# Designing a minibinder for a Streptomyces GP88 family protein

Target sequence: MIFRPGVNFYAYTKEVSRTKRMVEPNPPRNFRWVYSYGGREDHLLDPSRDRVADVYPDEAAIRADGWHSQDTSDLLAVLGPAPVGIPSSNIPQFRRRMKGRTFRAWQAEQDARRATRQLPLQSAPPPVGRGARSGSV

Starting binder: GLDFKIFATEDEEGIVRIRIESKNYTIIIEFNSPEYAKDPEFLRRVEKMTRRLLRLFGLDVGPRPFRIRALQ

The predicted pose of the binder on its target:
Amino acid sequence: MIFRPGVNFYAYTKEVSRTKRMVEPNPPRNFRWVYSYGGREDHLLDPSRDRVADVYPDEAAIRADGWHSQDTSDLLAVLGPAPVGIPSSNIPQFRRRMKGRTFRAWQAEQDARRATRQLPLQSAPPPVGRGARSGSV
Amino acid sequence: GLDFKIFATEDEEGIVRIRIESKNYTIIIEFNSPEYAKDPEFLRRVEKMTRRLLRLFGLDVGPRPFRIRALQ
């Protein structure tokens, strides 16, 4: 189903295994995607083979890694040069929680904390409160 | 659980985008002109494609109304 002159479909996804199984073998023609770091399946990503994006504190951090800024363009994120950096300048609450880290680094810290809690025989309640907006992948 | 948000934006040039946001994915539907965002037949086709994509990402919205309404 193609709406090329009328509409474009883009996606950022942290569902790496599912997308590789369900989409990559025969992707819809009018659909483009980029894998978003900061999920539980980051280990399945290979930036040399997969189109990936990460959220950075600012443009300077993106350039420092040699990544390519999408600025505010979802089209650049899915079709432009990769790997893709997404500046978080428009998400101040999330930026403060990140403490200047990328989503990759933040996720690695959360995974490490979860593994430490699993070693002691205790359970923590799920986080309660406002989550970060997903518009930043 | 169907923890997702659907909302629309319009930029300074009149380009309409519908965003579907959840914890693990974001889907953006970008209309190439404002006229497409006001055409009921075109919106029905876009809604059908959007449901297909949501299923590919493991989010089946079921028979619940999922309408992409014309924007003012």
């Amino acid at each position: 189903m193609i709406f090329r002159p009328g509409v474009n479909f883009y996606a950022y996804t942290k569902e790496v295994s599912r997308t590789k199984r369900m989409v990559e073998p025969n992707p819809p023609r009018n659909f483009r995607w980029v894998y978003s770091y900061g999920g539980r399946e980051d280990h399945l990503l290979d930036p040399s083979r997969d189109r990936v994006a990460d959220v950075y504190p600012d443009e300077a951090a993106i350039r420092a890694d040699g990544w390519h800024s999408q600025d505010t363009s979802d089209l650049l994120a899915v079709l432009g040069p990769a790997p893709v950096g997404i500046p978080s300048s428009n998400i101040p609450q999330f930026r403060r929680r990140m403490k200047g880290r990328t989503f990759r680094a933040w996720q690695a810290e959360q995974d490490a904390r979860r593994a430490t809690r699993q070693l002691p025989l205790q359970s923590a309640p799920p986080p309660v409160g406002r989550g970060a907006r997903s518009g930043s992948v | 659980g169907l923890d997702f948000k659907i909302f629309a934006t319009e930029d300074e040039e009149g380009i309409v985008r519908i965003r579907i946001e959840s914890k693990n994915y974001t889907i953006i539907i970008e209309f190439n002109s404002p006229e497409y965002a006001k055409d009921p037949e075109f919106l029905r086709r876009v809604e059908k494609m959007t449901r297909r994509l949501l299923r590919l990402f493991g989010l089946d919205v079921g028979p619940r109304p999922f309408r992409i309404r014309a924007l003012q």

All structures and binding effects described here are computed, and none has been measured.

## Design 1

How does p.Glu21His + p.Thr26Ile + p.Phe31Ser + p.Arg45Met change the starting binder?

Prediction: The modelled interaction gets weaker. Ile26, in binder strand 3, keeps threonine's backbone hydrogen bonding and packing with target Tyr12, while His21 and Ser31 add nothing. Met45, in helix 2, newly reaches target Arg4 and Val7, but the binder shifts and its Tyr36 leaves target Gly6. The starting sequence remains the incumbent.

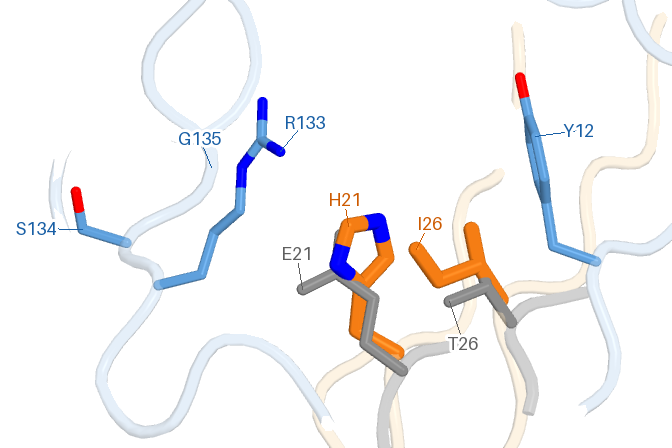
Binder p.Thr26Ile and p.Glu21His with target Tyr12, Arg133 and Ser134; close-ups show old side chains in gray, new ones in orange and target residues in blue. Only one of the repeated predictions is pictured each time, with dashes for its possible hydrogen bonds; some don't hold up in repeat predictions, and the text doesn't count them.

## Design 2

What follows from p.Ile27Tyr + p.Glu30Tyr, both in binder strand 3?

Prediction: These substitutions are expected to reduce affinity sharply, and no reliable complex emerges. In the incumbent, Ile27 only grazes the target, while Glu30 pairs its backbone with target Asn8 and lies against target Tyr10. Two bulky rings may be more than this strand can accommodate.

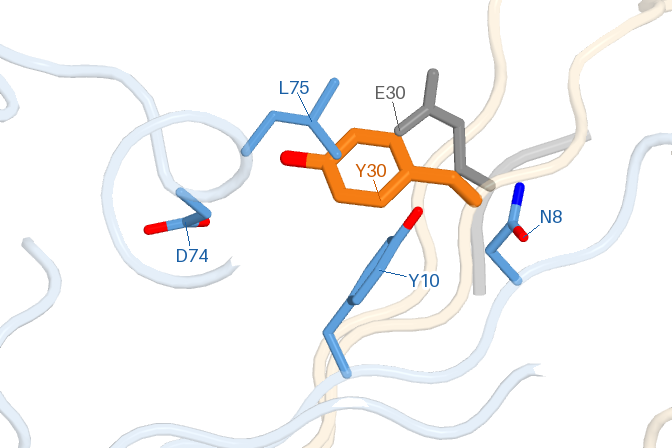
Binder p.Glu30Tyr with target Asn8, Tyr10, Asp74 and Leu75.

## Design 3

How does strand 3 respond to p.Ile27Phe + p.Ile28Ser + p.Glu30Leu + p.Phe31Tyr?

Prediction: Binding is predicted to weaken greatly, with the binder's placement uncertain. The incumbent's Ile28 and Glu30 both rest on target Tyr10. Serine offers less nonpolar surface and leucine has no polar tip, though the two aromatic substitutions could also be responsible.

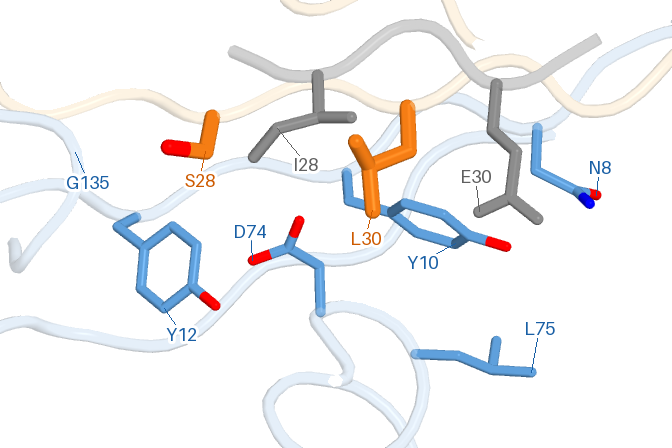
Binder p.Glu30Leu and p.Ile28Ser, laid onto the incumbent's pose, with target Asn8, Tyr10 and Tyr12.

## Design 4

What does p.Phe31Trp + p.Arg45Asn + p.Leu53Met + p.Leu56Ile do in strand 3 and helix 2?

Prediction: The set is predicted to impair binding. Trp31 gains target Val7, Met53 adds target Phe3, Ile56 trades target Val23 for Met1, and Asn45 hardly reaches the target. The binder moves, and its Asn32 and Tyr36 stop packing against target Gly6, which may outweigh the gains.

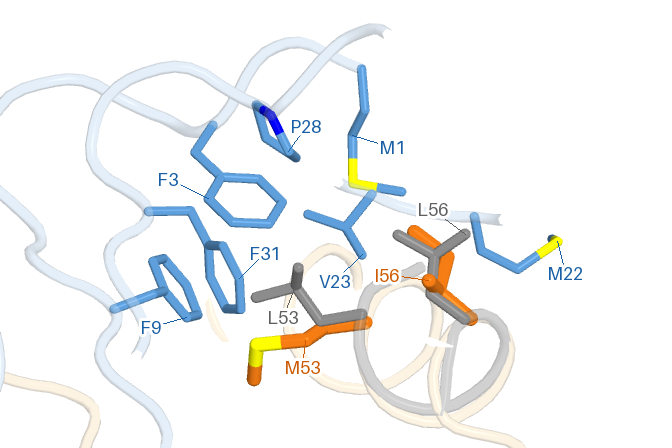
Binder p.Leu53Met and p.Leu56Ile with target Met1, Phe3, Phe9, Val23 and Phe31.

## Design 5

What is the effect of p.Glu30Gln + p.Arg45Lys, in strand 3 and helix 2?

Prediction: The pair is expected to enhance affinity, and this design becomes the incumbent. Gln30 is uncharged but similar in shape to glutamate, and keeps the contacts with target Asn8 and Tyr10. Neither arginine nor lysine at binder position 45 steadily touches the target. Binder Asn32 gains packing on target Val7, but the contacts do not show which substitution helps.

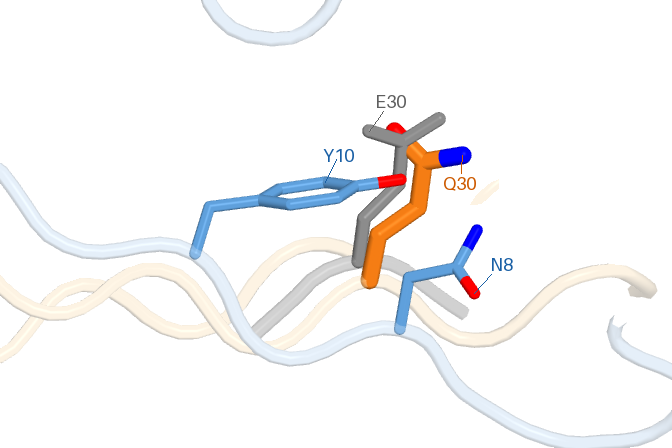
Binder p.Glu30Gln with target Asn8 and Tyr10.

## Design 6

How does p.Ile29Tyr + p.Asn32Gln, in strand 3 and the following loop, fare?

Prediction: The modelled interaction gets much weaker and has no dependable geometry. The incumbent's Ile29 sits on target Phe9, and its Asn32 hydrogen-bonds with target Arg4, Gly6 and Asn8. Tyrosine may crowd the first site, or the longer glutamine may overshoot the second.

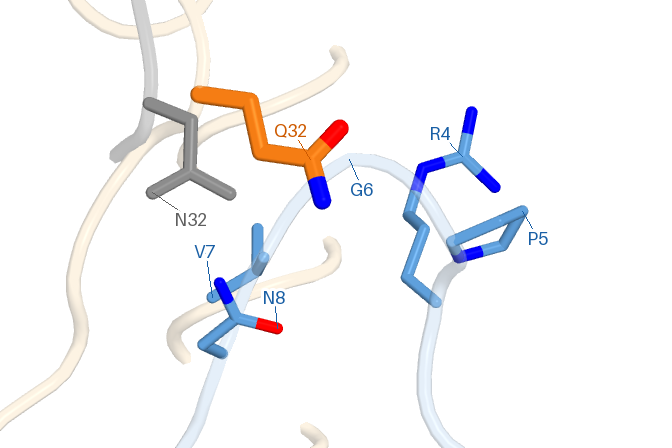
Binder p.Asn32Gln with target Arg4, Gly6, Val7 and Asn8.

## Design 7

What happens with p.Gln30Met + p.Phe31Tyr at the end of strand 3?

Prediction: A large drop in affinity is expected, and the model cannot place the binder with confidence. Methionine removes the amide from a side chain lying against target Tyr10. Binder Phe31 only brushes target Gly6 and Val7, so any cost of the added hydroxyl might arise within the binder's fold.

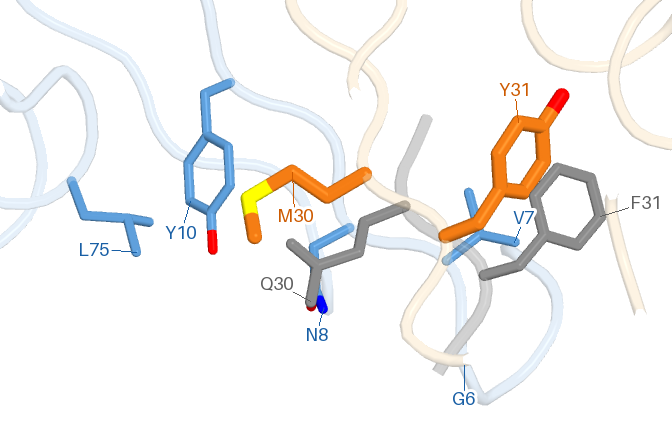
Binder p.Gln30Met and p.Phe31Tyr with target Gly6, Val7, Asn8 and Tyr10.

## Design 8

Where does p.Thr26Ile + p.Phe57Asp, in strand 3 and helix 2, lead?

Prediction: It is predicted to weaken binding severely. Ile26 keeps target Tyr12 and adds Pro126, Pro127 and Val128. However, Asp57 gives up packing on target Phe31 and puts a negative charge near target Glu15, and binder Leu56 loses target Val23. Charge repulsion and lost nonpolar contact are plausible causes.

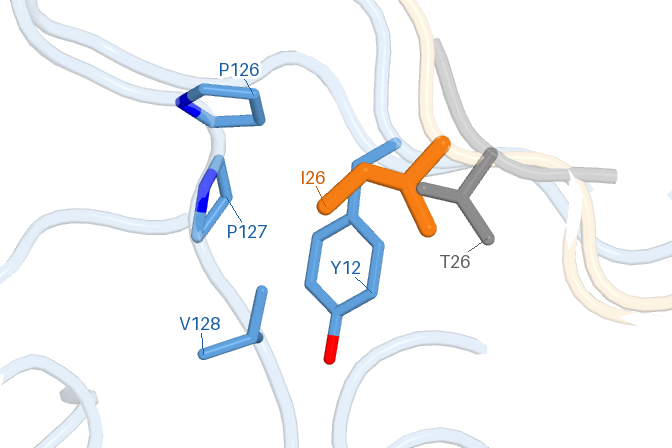
Binder p.Thr26Ile with target Tyr12, Pro126, Pro127 and Val128.

## Design 9

What comes of p.Ile28Leu + p.Ile29Arg + p.Gln30Tyr + p.Phe31Leu along strand 3?

Prediction: The modelled interaction gets far weaker, leaving no trustworthy pose. Arginine introduces a charge where binder Ile29 meets target Phe9. Both isoleucines are also β-branched, a shape that suits strands, so replacing them may loosen the backbone pairing with the target.

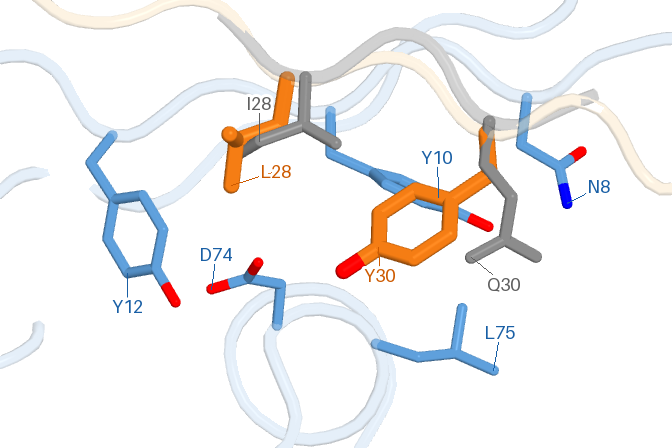
Binder p.Ile28Leu and p.Gln30Tyr, laid onto the incumbent's pose, with target Asn8, Tyr10 and Tyr12.

## Design 10

How does the binder respond to p.Asn24Leu + p.Ile27Pro + p.Phe31His + p.Phe42Tyr?

Prediction: These substitutions are predicted to impair binding heavily, and no convincing complex forms. The incumbent's loop residue Asn24 hydrogen-bonds with target Lys14 and Glu15, and leucine's side chain cannot form such bonds. Proline lacks a backbone NH and could disrupt strand 3.

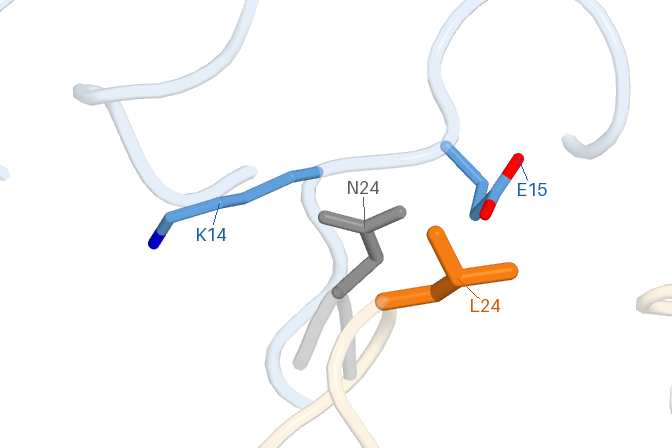
Binder p.Asn24Leu, laid onto the incumbent's pose, with target Lys14 and Glu15.

## Design 11

What does p.Arg19Leu + p.Tyr25Phe + p.Ile28Val + p.Gln30Glu do in strands 2 and 3?

Prediction: The set is predicted to strengthen binding and becomes the incumbent. Leu19 exchanges a salt bridge with target Asp74 for packing on target Ala132, and Phe25 stays on target Thr13. The smaller Val28 keeps target Tyr10 but releases Tyr12 and Asp74. The restored Glu30 hydrogen-bonds to target Tyr10, and binder Arg52 gains target Pro28. The new contacts may contribute, but no substitution earns the credit alone.

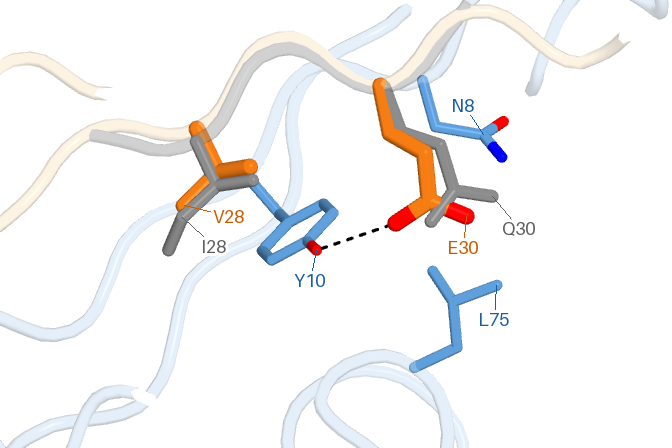
Binder p.Gln30Glu and p.Ile28Val, with the previous binder laid onto the new pose, beside target Asn8, Tyr10 and Leu75.

## Design 12

What follows from p.Ile6Leu + p.Met49Arg + p.Arg52His + p.Leu56Trp, mostly in helix 2?

Prediction: Affinity is expected to fall steeply. Arg49 keeps target Phe9 and reaches Met1, Phe3 and the Arg29 backbone, but both it and His52 lose target Pro28. Trp56 retains that proline while losing target Arg18, Met22 and Val23. Leu6 makes no lasting contact. This largely nonpolar patch seems a poor match for the new charge and bulk.

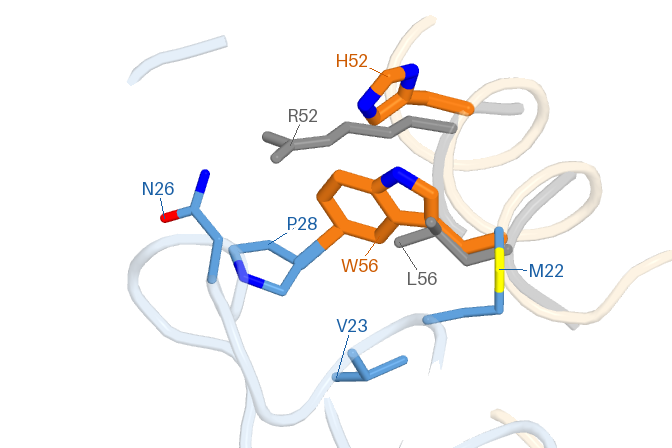
Binder p.Leu56Trp and p.Arg52His with target Met22, Val23, Asn26 and Pro28.

## Design 13

How does p.Phe7Arg + p.Val28Ala + p.Asn32Asp + p.Thr50Tyr compare with the incumbent?

Prediction: The modelled interaction gets weaker. Asp32 loses asparagine's hydrogen bonds with target Pro5, Gly6 and Asn8, perhaps because its side chain cannot donate one. Ala28 keeps target Tyr10, and Arg7 makes no stable contact. Tyr50 gains target Phe9, but the binder shifts: its Leu53 leaves that ring, and its Tyr36 and Phe42 leave target Gly6.

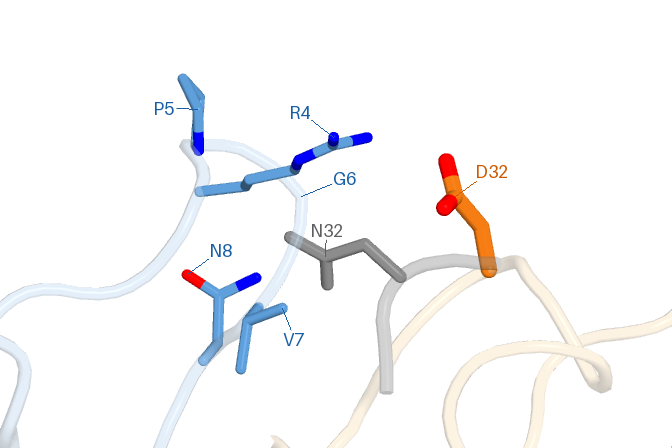
Binder p.Asn32Asp with target Pro5, Gly6, Val7 and Asn8.

## Design 14

What is the effect of p.Ala8Val + p.Arg17Leu + p.Tyr36His + p.Phe42Tyr?

Prediction: The combination is expected to reduce affinity. Val8 has no steady partner, and Leu17 gains target Arg130. His36, in helix 1, adds a hydrogen bond to the target Gly6 backbone, while Tyr42, in helix 2, preserves packing on target Gly6 and Val7. The contacts do not explain the decline.

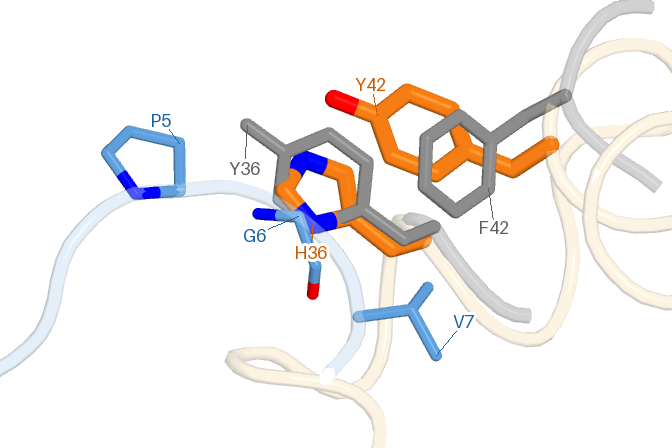
Binder p.Phe42Tyr and p.Tyr36His with target Pro5, Gly6 and Val7.

## Design 15

What happens with p.Lys5Gln + p.Phe7Glu + p.Val28Asn + p.Asn32Lys?

Prediction: Binding is predicted to weaken greatly. In strand 1, Gln5 stays clear of the target and Glu7 forms a salt bridge with target Arg133. Asn28 keeps target Tyr10. Lys32, however, loses all of asparagine's contacts, and binder Tyr36 and Phe42 come off target Gly6. Loosening this end of the interface probably costs more than the salt bridge returns.

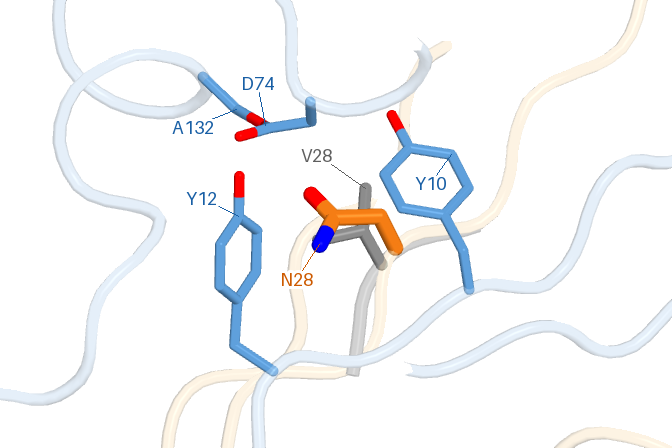
Binder p.Val28Asn with target Tyr10, Tyr12, Asp74 and Ala132.

## Design 16

Where does p.Ala8Asn + p.Glu21Asp + p.Lys23Ser + p.Phe42Ala lead?

Prediction: The modelled interaction gets much weaker, and the binder's position is unresolved. Alanine removes the ring that covers target Gly6 and Val7, and aspartate shortens the side chain that forms a salt bridge with target Arg133. Either could matter. Binder positions 8 and 23 make only glancing contact in the incumbent.

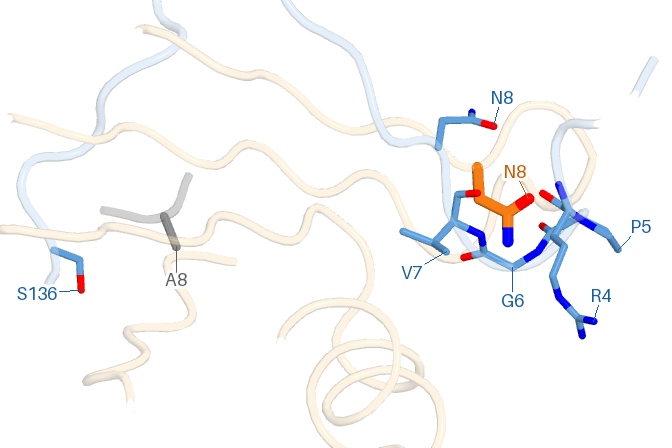
Binder p.Ala8Asn, laid onto the incumbent's pose, with target Gly6, Val7, Asn8 and Ser136.

## Design 17

How does p.Ile6Leu + p.Lys23Leu + p.Phe31His + p.Asn32Glu fare?

Prediction: The set is predicted to impair binding severely, with no credible pose. Of the replaced binder residues, only Asn32 engages the target closely. Glutamate is longer and charged, so it may fit poorly against the loop at target Pro5 and Gly6. The polar His31 might also unsettle the binder.

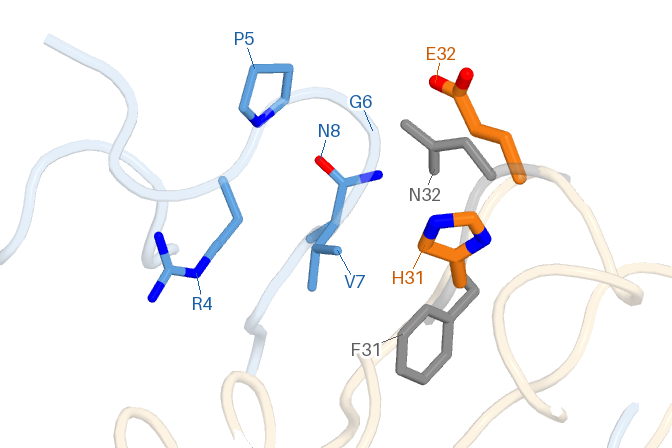
Binder p.Asn32Glu and p.Phe31His with target Pro5, Gly6, Val7 and Asn8.

## Design 18

What does p.Val28Ile + p.Lys45Arg, restoring two starting residues, do?

Prediction: The pair is expected to reduce affinity, so the incumbent stays. Ile28 keeps target Tyr10 and regains Tyr12 and Asp74, while Arg45 only skims target Arg4. Crowding by isoleucine or repulsion between the arginines is conceivable, but the contacts establish neither.

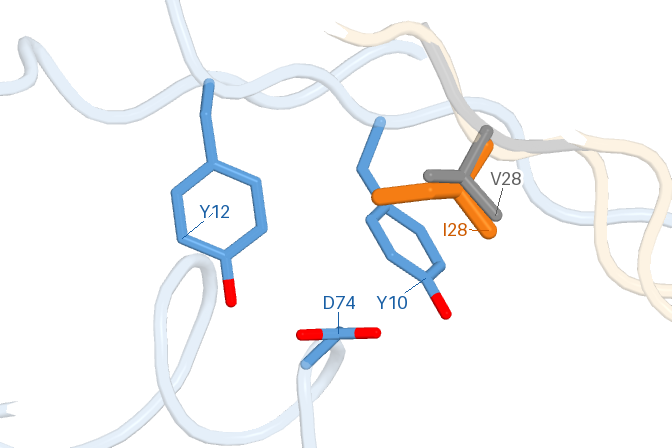
Binder p.Val28Ile with target Tyr10, Tyr12 and Asp74.

## The best design

Design 11 is the best overall, with a confidently modelled interface and much stronger predicted binding than the start. It carries p.Arg19Leu + p.Tyr25Phe + p.Ile28Val + p.Arg45Lys, with position 30 back at glutamate.

Final binder: GLDFKIFATEDEEGIVRILIESKNFTIVIEFNSPEYAKDPEFLRKVEKMTRRLLRLFGLDVGPRPFRIRALQ

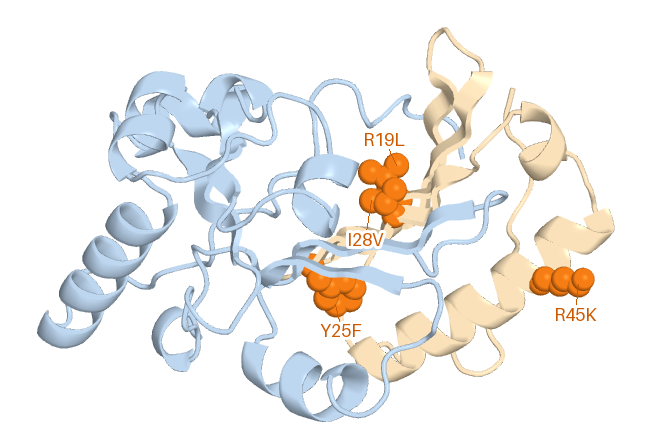
The final complex, with the target in pale blue, the binder in pale orange and side chains that differ from the start as orange spheres.

## What this target wants

The predictions favor a binder strand that pairs edge to edge with the target: binder Asn24, Thr26, Val28, Glu30 and Asn32 form backbone hydrogen bonds with target Lys14, Tyr12, Tyr10, Asn8 and Gly6, respectively. Favored side chains are a compact, branched valine at 28, glutamate or glutamine at 30, and asparagine at both ends. Every design replacing binder Asn32 or Phe31 does worse, although Phe31 scarcely touches the target.

They also favor nonpolar packing alongside this strand. Binder Tyr36 and Phe42 cover target Gly6; binder Ile29, Val46, Met49 and Leu53 surround target Phe9; binder Leu56 meets target Met22, Val23 and Pro28; and binder Phe57 rests on target Thr13 and Phe31. Near the target's C-terminus, binder Thr9 and Leu19 meet Ala132, and binder Glu21 pairs with Arg133.

The predictions disfavor rings at binder positions 27, 29 and 30, charges at 29, 49 and 57, and extra contacts gained at the expense of packing on target Gly6. Because every design changes several residues together, these preferences for individual positions remain inferences.